# Side-chain replacements in a minibinder against a DUF4253 protein

The target was the DUF4253 domain-containing protein from Nocardia otitidiscaviarum.

Target sequence: MNLATALAAIDDALDRPFPKEKVDEGCFAADQSGPGCHLLDLACTDDCFDLDDDLEAYWAAQHRYDSDLADLQTALRERWGEGELLTLWGDSDLPPPVQVAEYAPVLRMIADYIPALRIWRRGERWIGVFVGQEDKELPLQLRVAVGLVSELP

Starting binder: MPFTPKQEEYIYKMMEFMYKKVVAYLEEYGEEALEQNKKDLASELFDEAWDDVKDEYEEDIEDSGADKEDIKEYLKTKIKQFILLLLKKR

Backbone model:
Amino acid sequence: MNLATALAAIDDALDRPFPKEKVDEGCFAADQSGPGCHLLDLACTDDCFDLDDDLEAYWAAQHRYDSDLADLQTALRERWGEGELLTLWGDSDLPPPVQVAEYAPVLRMIADYIPALRIWRRGERWIGVFVGQEDKELPLQLRVAVGLVSELP
Amino acid sequence: MPFTPKQEEYIYKMMEFMYKKVVAYLEEYGEEALEQNKKDLASELFDEAWDDVKDEYEEDIEDSGADKEDIKEYLKTKIKQFILLLLKKR
């Protein structure tokens, strides 16, 4: 991963205006933006994984993106401090298949498959980074989420 | 949590062990597993895989110098994400 390019993308995402309506690019792994949210790719794999046949490839990609995530979070800590851990699946460690309306739109989107993420508050916005795969038909992704601090739980 | 390179080596071996256990358990559970709430199933599968891996790697965890609870929390995040992906595939 090119760390400088990723940090520049993060800075751009923080400043990028939120659209008044959801922007649907009509493809998987595409950037998603809407009222009070950005959900943007920093990296993704080219293919979906067949977990019956591709488990080693899936594991290797997870390891690579976890390493990239760690490097990125280290850089963000140097810039902005430790941040805070936002737990989306609650203290019981149970995955929520559906979140009720109390989550901001971006958090509802990612809580389906992401248990927690580290976030940083930057003025009226927050930003977080994470690795995950939303569905078997989608690539593994390293993503940026941006939302409004006023909408944090 | 950052881990040292030695600790990461053990953690990745434990993760691979747990992946294999989760796949085997899910295959054993069959149609009954598909009827459970995915949230409860993921927790049950993680707990069973964790019980196996902690016993298998007890000395390695101690030799690594890592905090067992820190390892468990990291693995919980990764393994539960994997379980949910497997359940969506079905």
């Amino acid at each position: 991963m090119n760390l400088a390019t990723a940090l520049a993308a993060i800075d751009d995402a923080l400043d990028r205006p939120f659209p008044k309506e959801k922007v649907d690019e009509g493809c998987f792994a595409a950037d998603q933006s809407g009222p009070g949210c950005h959900l943007l790719d920093l990296a993704c794999t080219d293919d979906c994984f067949d977990l019956d046949d591709d488990l080693e490839a899936y594991w290797a990609a997870q390891h690579r993106y976890d390493s990239d995530l760690a490097d990125l979070q280290t850089a963000l800590r140097e810039r902005w401090g430790e941040g805070e851990l936002l737990t989306l699946w609650g203290d019981s460690d149970l995955p929520p298949p559906v979140q009720v309306a109390e989550y901001a739109p971006v958090l509802r989107m990612i809580a389906d498959y992401i248990p927690a993420l580290r976030i940083w508050r930057r003025g009226e916005r927050w930003i977080g980074v994470f690795v995950g795969q939303e569905d078997k038909e989608l690539p593994l992704q390293l993503r940026v989420a941006v939302g409004l601090v006023s909408e944090l739980p | 949590m950052p881990f040292t390179p030695k600790q990461e080596e053990y953690i990745y071996k434990m993760m691979e062990f747990m992946y294999k256990k989760v796949v085997a358990y899910l295959e054993e559970y069959g149609e009954e597993a598909l009827e459970q709430n995915k949230k409860d199933l993921a927790s049950e599968l993680f707990d069973e895989a964790w019980d196996d891996v902690k016993d298998e790697y007890e000395e390695d965890i101690e030799d690594s110098g890592a905090d067992k609870e820190d390892i468990k929390e990291y693995l919980k995040t990764k393994i539960k994400q994997f379980i949910l992906l497997l359940l969506k595939k079905r």

However plausible they seem, all structures and binding effects here were computed, not measured.

## Trial 1: E16→K

With E16→K in binder helix 1, the design scored about level with the start, which remained the baseline. The glutamate had sat near the target's like-charged E56, whereas lysine lay against target W59. Removing that apparent repulsion brought no clear benefit.

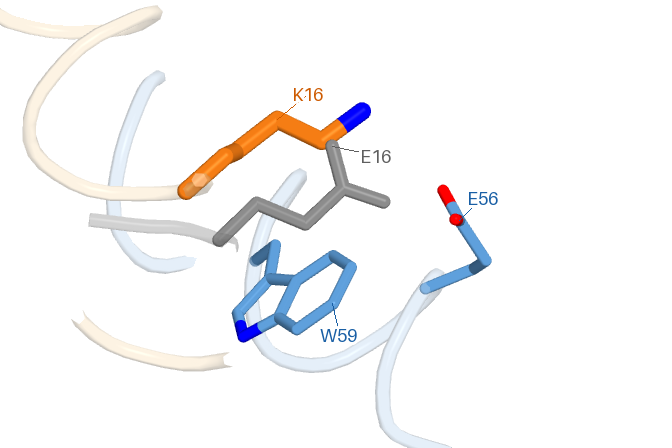
E16→K beside target E56 and W59, with the old side chain gray, the new one orange and target residues blue. Each close-up shows one of several predicted models, with close polar atoms joined by dashes; a bond that most other predictions lack is treated as absent in the text.

## Trial 2: Y12→I

Y12→I, also in helix 1, left predicted binding essentially unchanged and was not kept. Tyrosine had touched W59 and H63 on a target helix, while the smaller isoleucine reached only H63. The ring's contact with W59 therefore seemed dispensable.

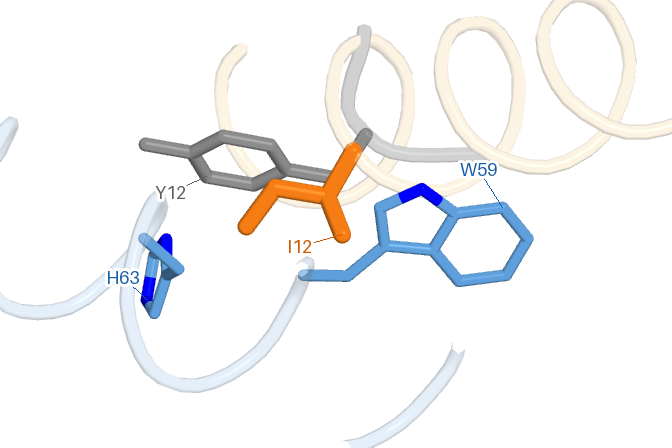
Y12→I near target W59 and H63.

## Trial 3: Y12→M

Y12→M also performed on a par with the baseline in silico and was dropped. Flexible methionine reached both W59 and H63, as tyrosine had. With three different side chains faring alike, this position appeared tolerant.

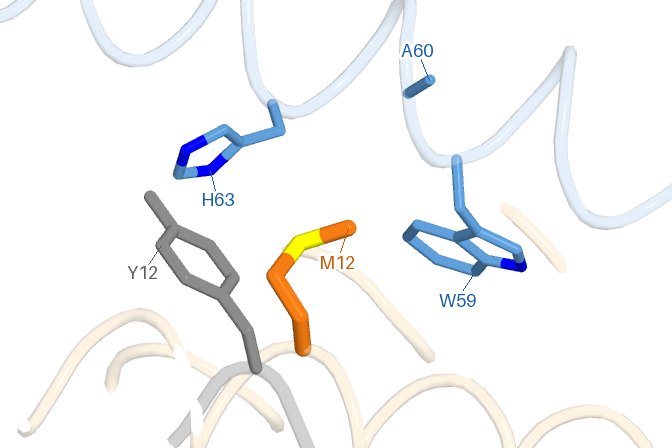
Y12→M with target W59, A60 and H63.

## Trial 4: K80→R

The modelled interface improved greatly with K80→R in helix 4, giving a new baseline. Lysine had contacted target W89 and D93 and hydrogen-bonded to the D93 backbone. Arginine kept W89, added P115 and bonded to the G90 backbone instead.

The binder shifted, and its D47, K76 and L84 gained a hydrogen bond to target S92, a salt bridge to D91 and contact with Y113, respectively. Arginine's broad, flat guanidinium group may have seated it better against these target loops.

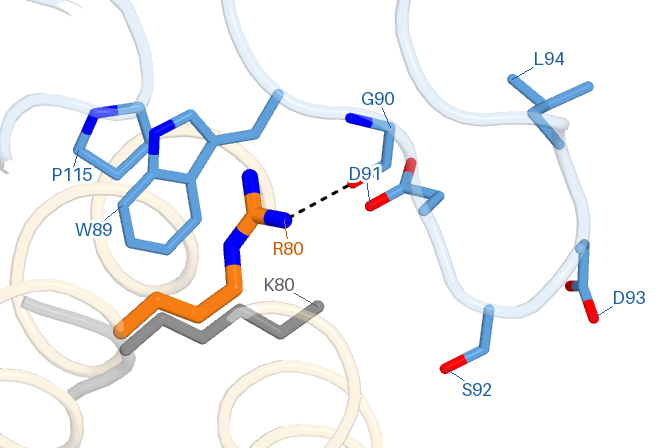
K80→R among target W89, G90, D93 and P115.

## Trial 5: T77→I

T77→I was predicted to bind better and was carried forward. One turn from R80, threonine had rested on target P115, whereas isoleucine met A116 on the adjoining strand. A larger, wholly nonpolar side chain probably suited this hydrophobic spot.

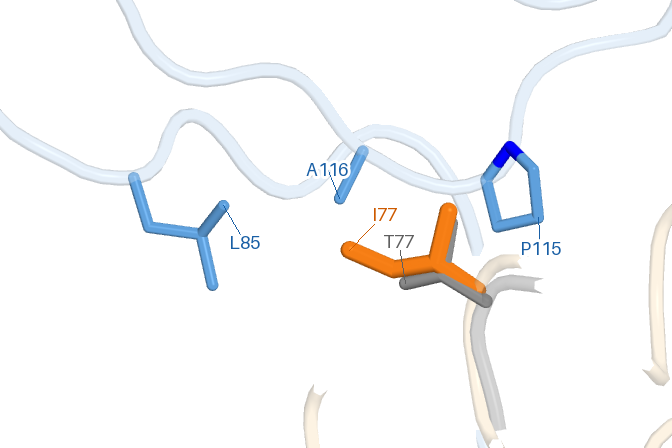
T77→I near target L85, P115 and A116.

## Trial 6: M15→Q + K89→R

Together, M15→Q + K89→R outperformed the baseline in silico, and both were kept. In helix 1, methionine had leaned on target W59, but glutamine only grazed D66. At the end of helix 4, arginine preserved lysine's salt bridge to target D50 and contact with K136, and also reached L51. Binder Q81 regained a hydrogen bond to the target's V131 backbone.

Arginine's extra contact may have helped, but neither replacement was tested alone, so the credit could not be assigned.

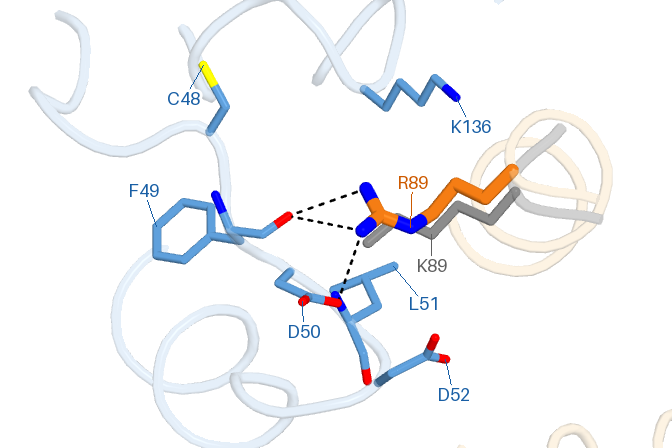
K89→R, one of the paired replacements, with target D50, L51 and K136.

## Trial 7: K39→Y

K39→Y in helix 3 scored far below the baseline. Lysine had lain against target W89 and hydrogen-bonded to the A111 backbone. Tyrosine kept W89, touched P95 and bonded to D112 instead.

Binder D47, R80 and L84 lost their links to target S92, P115 and Y113, all of which had arrived with K80→R. The rigid ring probably disturbed that arrangement.

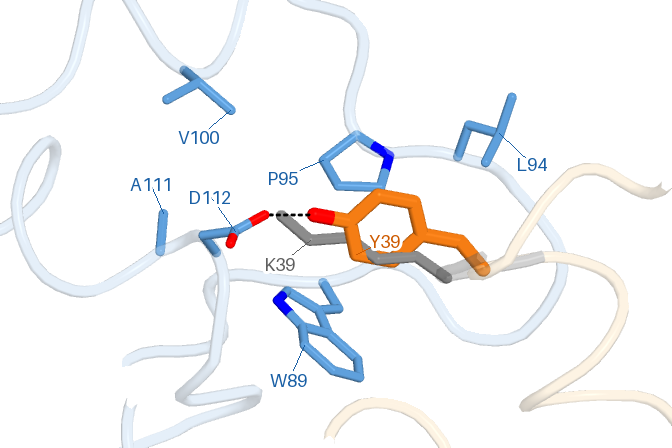
K39→Y among target W89, P95, A111 and D112.

## Trial 8: V23→K

Predicted binding was worse with V23→K in helix 1. Valine had only brushed target L55, while lysine formed a salt bridge with D52. Binder D47, however, lost its bond to target S92. An exposed charge pair often yields little because water competes for both partners, though the contacts did not fully explain the decline.

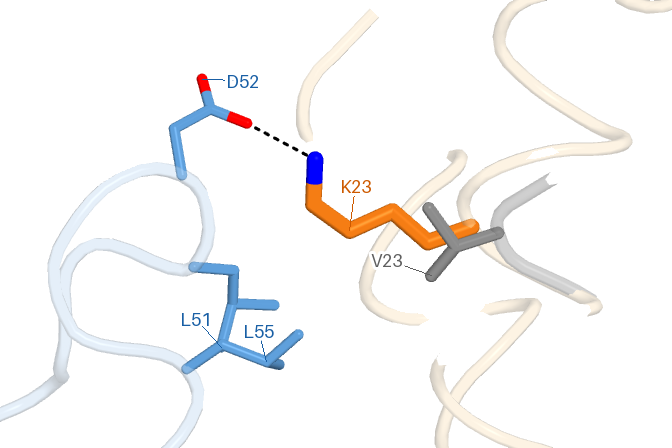
V23→K near target L51, D52 and L55.

## Trial 9: Y19→F

Y19→F made the modelled interface deteriorate sharply. Both rings, projecting from helix 1, lay against target W59, so the local contacts did not explain why the hydroxyl mattered. Farther away, binder K39 lost target W89 and A111, and D47 lost S92, although R80 gained bonds to target S92 and D93. The harm may have been indirect.

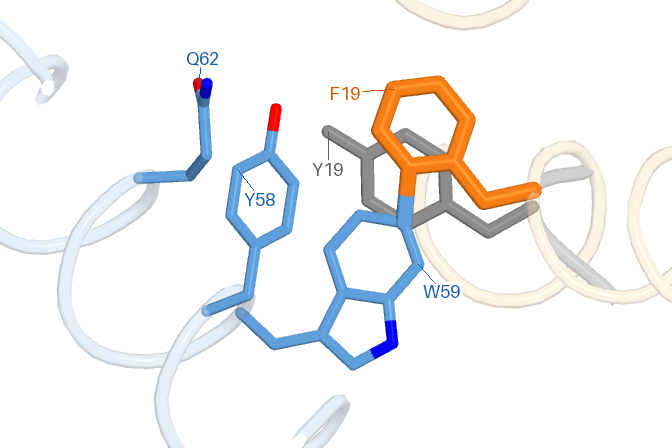
Y19→F beside target Y58, W59 and Q62.

## Trial 10: K78→R

K78→R in helix 4 underperformed in silico. Both side chains lay against target D66 and formed a salt bridge with it, and binder Y74 even gained a hydrogen bond to that aspartate. The contacts offered no reason for the setback, but arginine was evidently no universal upgrade over lysine.

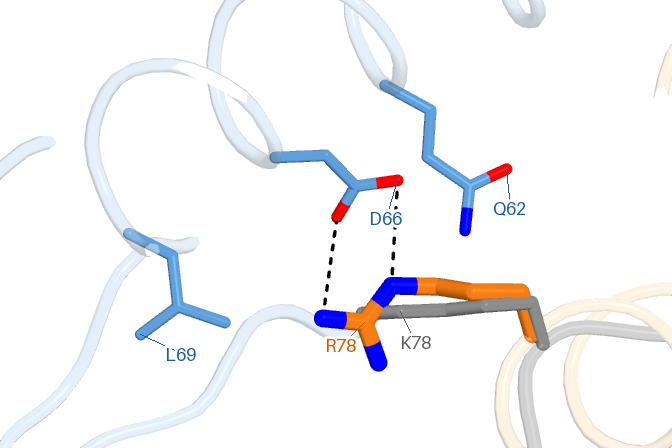
K78→R facing target Q62, D66 and L69.

## Trial 11: E16→K + L84→Y

The pair E16→K + L84→Y was predicted to bind much worse. Binder K16 stayed against target W59 and added a salt bridge to E56. In helix 4, leucine had touched target W89 and Y113, whereas tyrosine traded Y113 for P95 and a hydrogen bond to D112. The binder moved, losing its K39 contacts with target W89 and A111 and its D47 bond to S92.

Tyrosine's bulk was a plausible cause, but E16→K had been neutral only on an earlier baseline and could not be cleared.

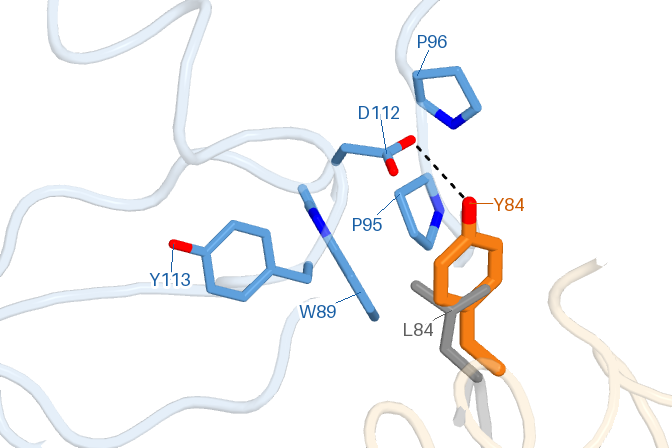
L84→Y, one of the paired replacements, with target W89, P95, D112 and Y113.

## Trial 12: Y19→F + K39→Y

Combined, Y19→F + K39→Y scored far below the baseline, as each had alone. Binder F19 still touched target W59. Y39 contacted target W89 and L94 and again bonded to D112 rather than A111. Binder D47 lost target S92 and R80 lost P115, so neither replacement appeared to compensate for the other.

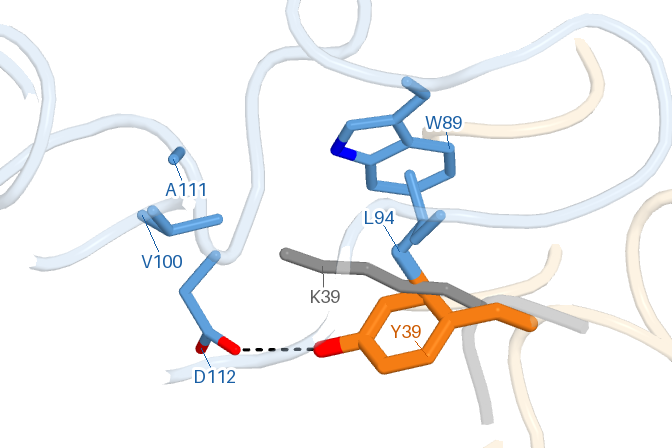
K39→Y, made alongside Y19→F, with target W89, L94, A111 and D112.

## Trial 13: L85→Y

The modelled interface deteriorated severely after L85→Y in binder helix 4. Leucine had nestled among target L51, Y58, Q133 and D135. Tyrosine kept Y58 and Q133 and reached K136, but lost L51 and D135. The site probably fitted a compact, branched side chain better than a long aromatic one.

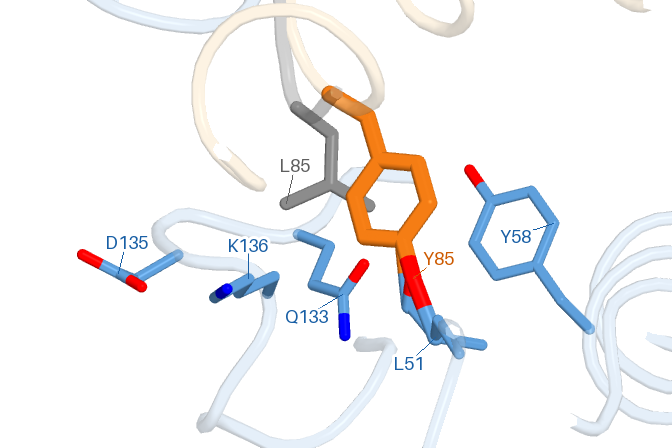
Binder L85→Y among target L51, Y58, Q133, D135 and K136.

## Trial 14: K88→G

K88→G, near the binder's C-terminus, underperformed the baseline in silico. Lysine had formed a salt bridge with target D112 and a hydrogen bond to the E134 backbone, while glycine made no lasting contact. Losing both links likely accounted for the drop, and glycine may also have loosened the helix.

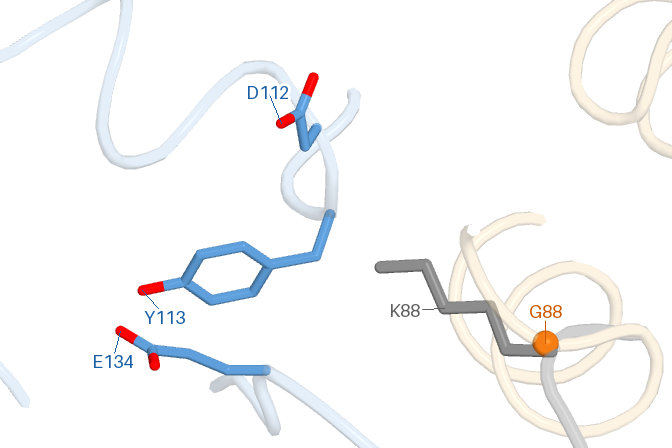
K88→G near target D112, Y113 and E134.

## Trial 15: E16→K + Y19→F

With E16→K + Y19→F, the design was predicted to bind far worse. Both positions still touched target W59, and K16 paired with target E56. The binder shifted, and its K39 and D47 lost the same contacts as with Y19→F alone. The added salt bridge did not rescue that replacement.

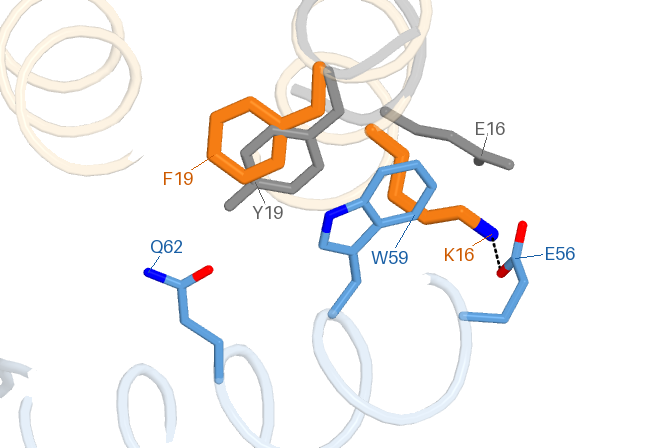
E16→K + Y19→F with target E56, W59 and Q62.

## The best design

The best design came from trial 6 and carried M15→Q + T77→I + K80→R + K89→R. It scored far above the start, and its interface was predicted with confidence.

Final binder: MPFTPKQEEYIYKMQEFMYKKVVAYLEEYGEEALEQNKKDLASELFDEAWDDVKDEYEEDIEDSGADKEDIKEYLKIKIRQFILLLLKRR

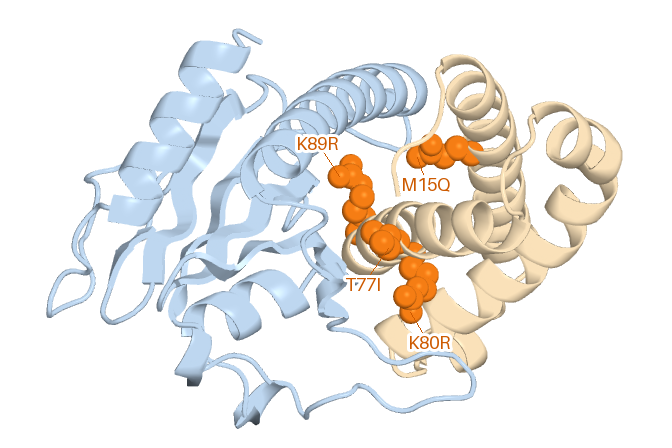
The final complex, with the target pale blue, the binder pale orange and side chains differing from the start as orange spheres.

## What the target wanted from a binder

Binder helix 4 carried most of the modelled interface. The predictions favored arginine at 80, against target W89, G90 and P115, and nonpolar isoleucine at 77, against A116. They favored leucine over tyrosine at 85, which joined binder F82 and L86 in covering target L51, L55 and Y58. Leucine also remained the safer choice at 84.

Positive side chains met the target's aspartates: binder K76 at D91, K78 at D66, K88 at D112 and R89 at D50. Lysine was preferred to arginine at 78, and R89 was supported only together with Q15. Outside helix 4, the predictions favored binder Y19 with its hydroxyl and lysine at 39, while position 12 was forgiving.

They argued against tyrosine at binder positions 39 and 85, and possibly 84, and against glycine at 88. New salt bridges from positions 16 and 23 brought no evident gain. Many of the poorer designs had lost the bond from binder D47 to target S92, suggesting that the fit against that loop was worth preserving.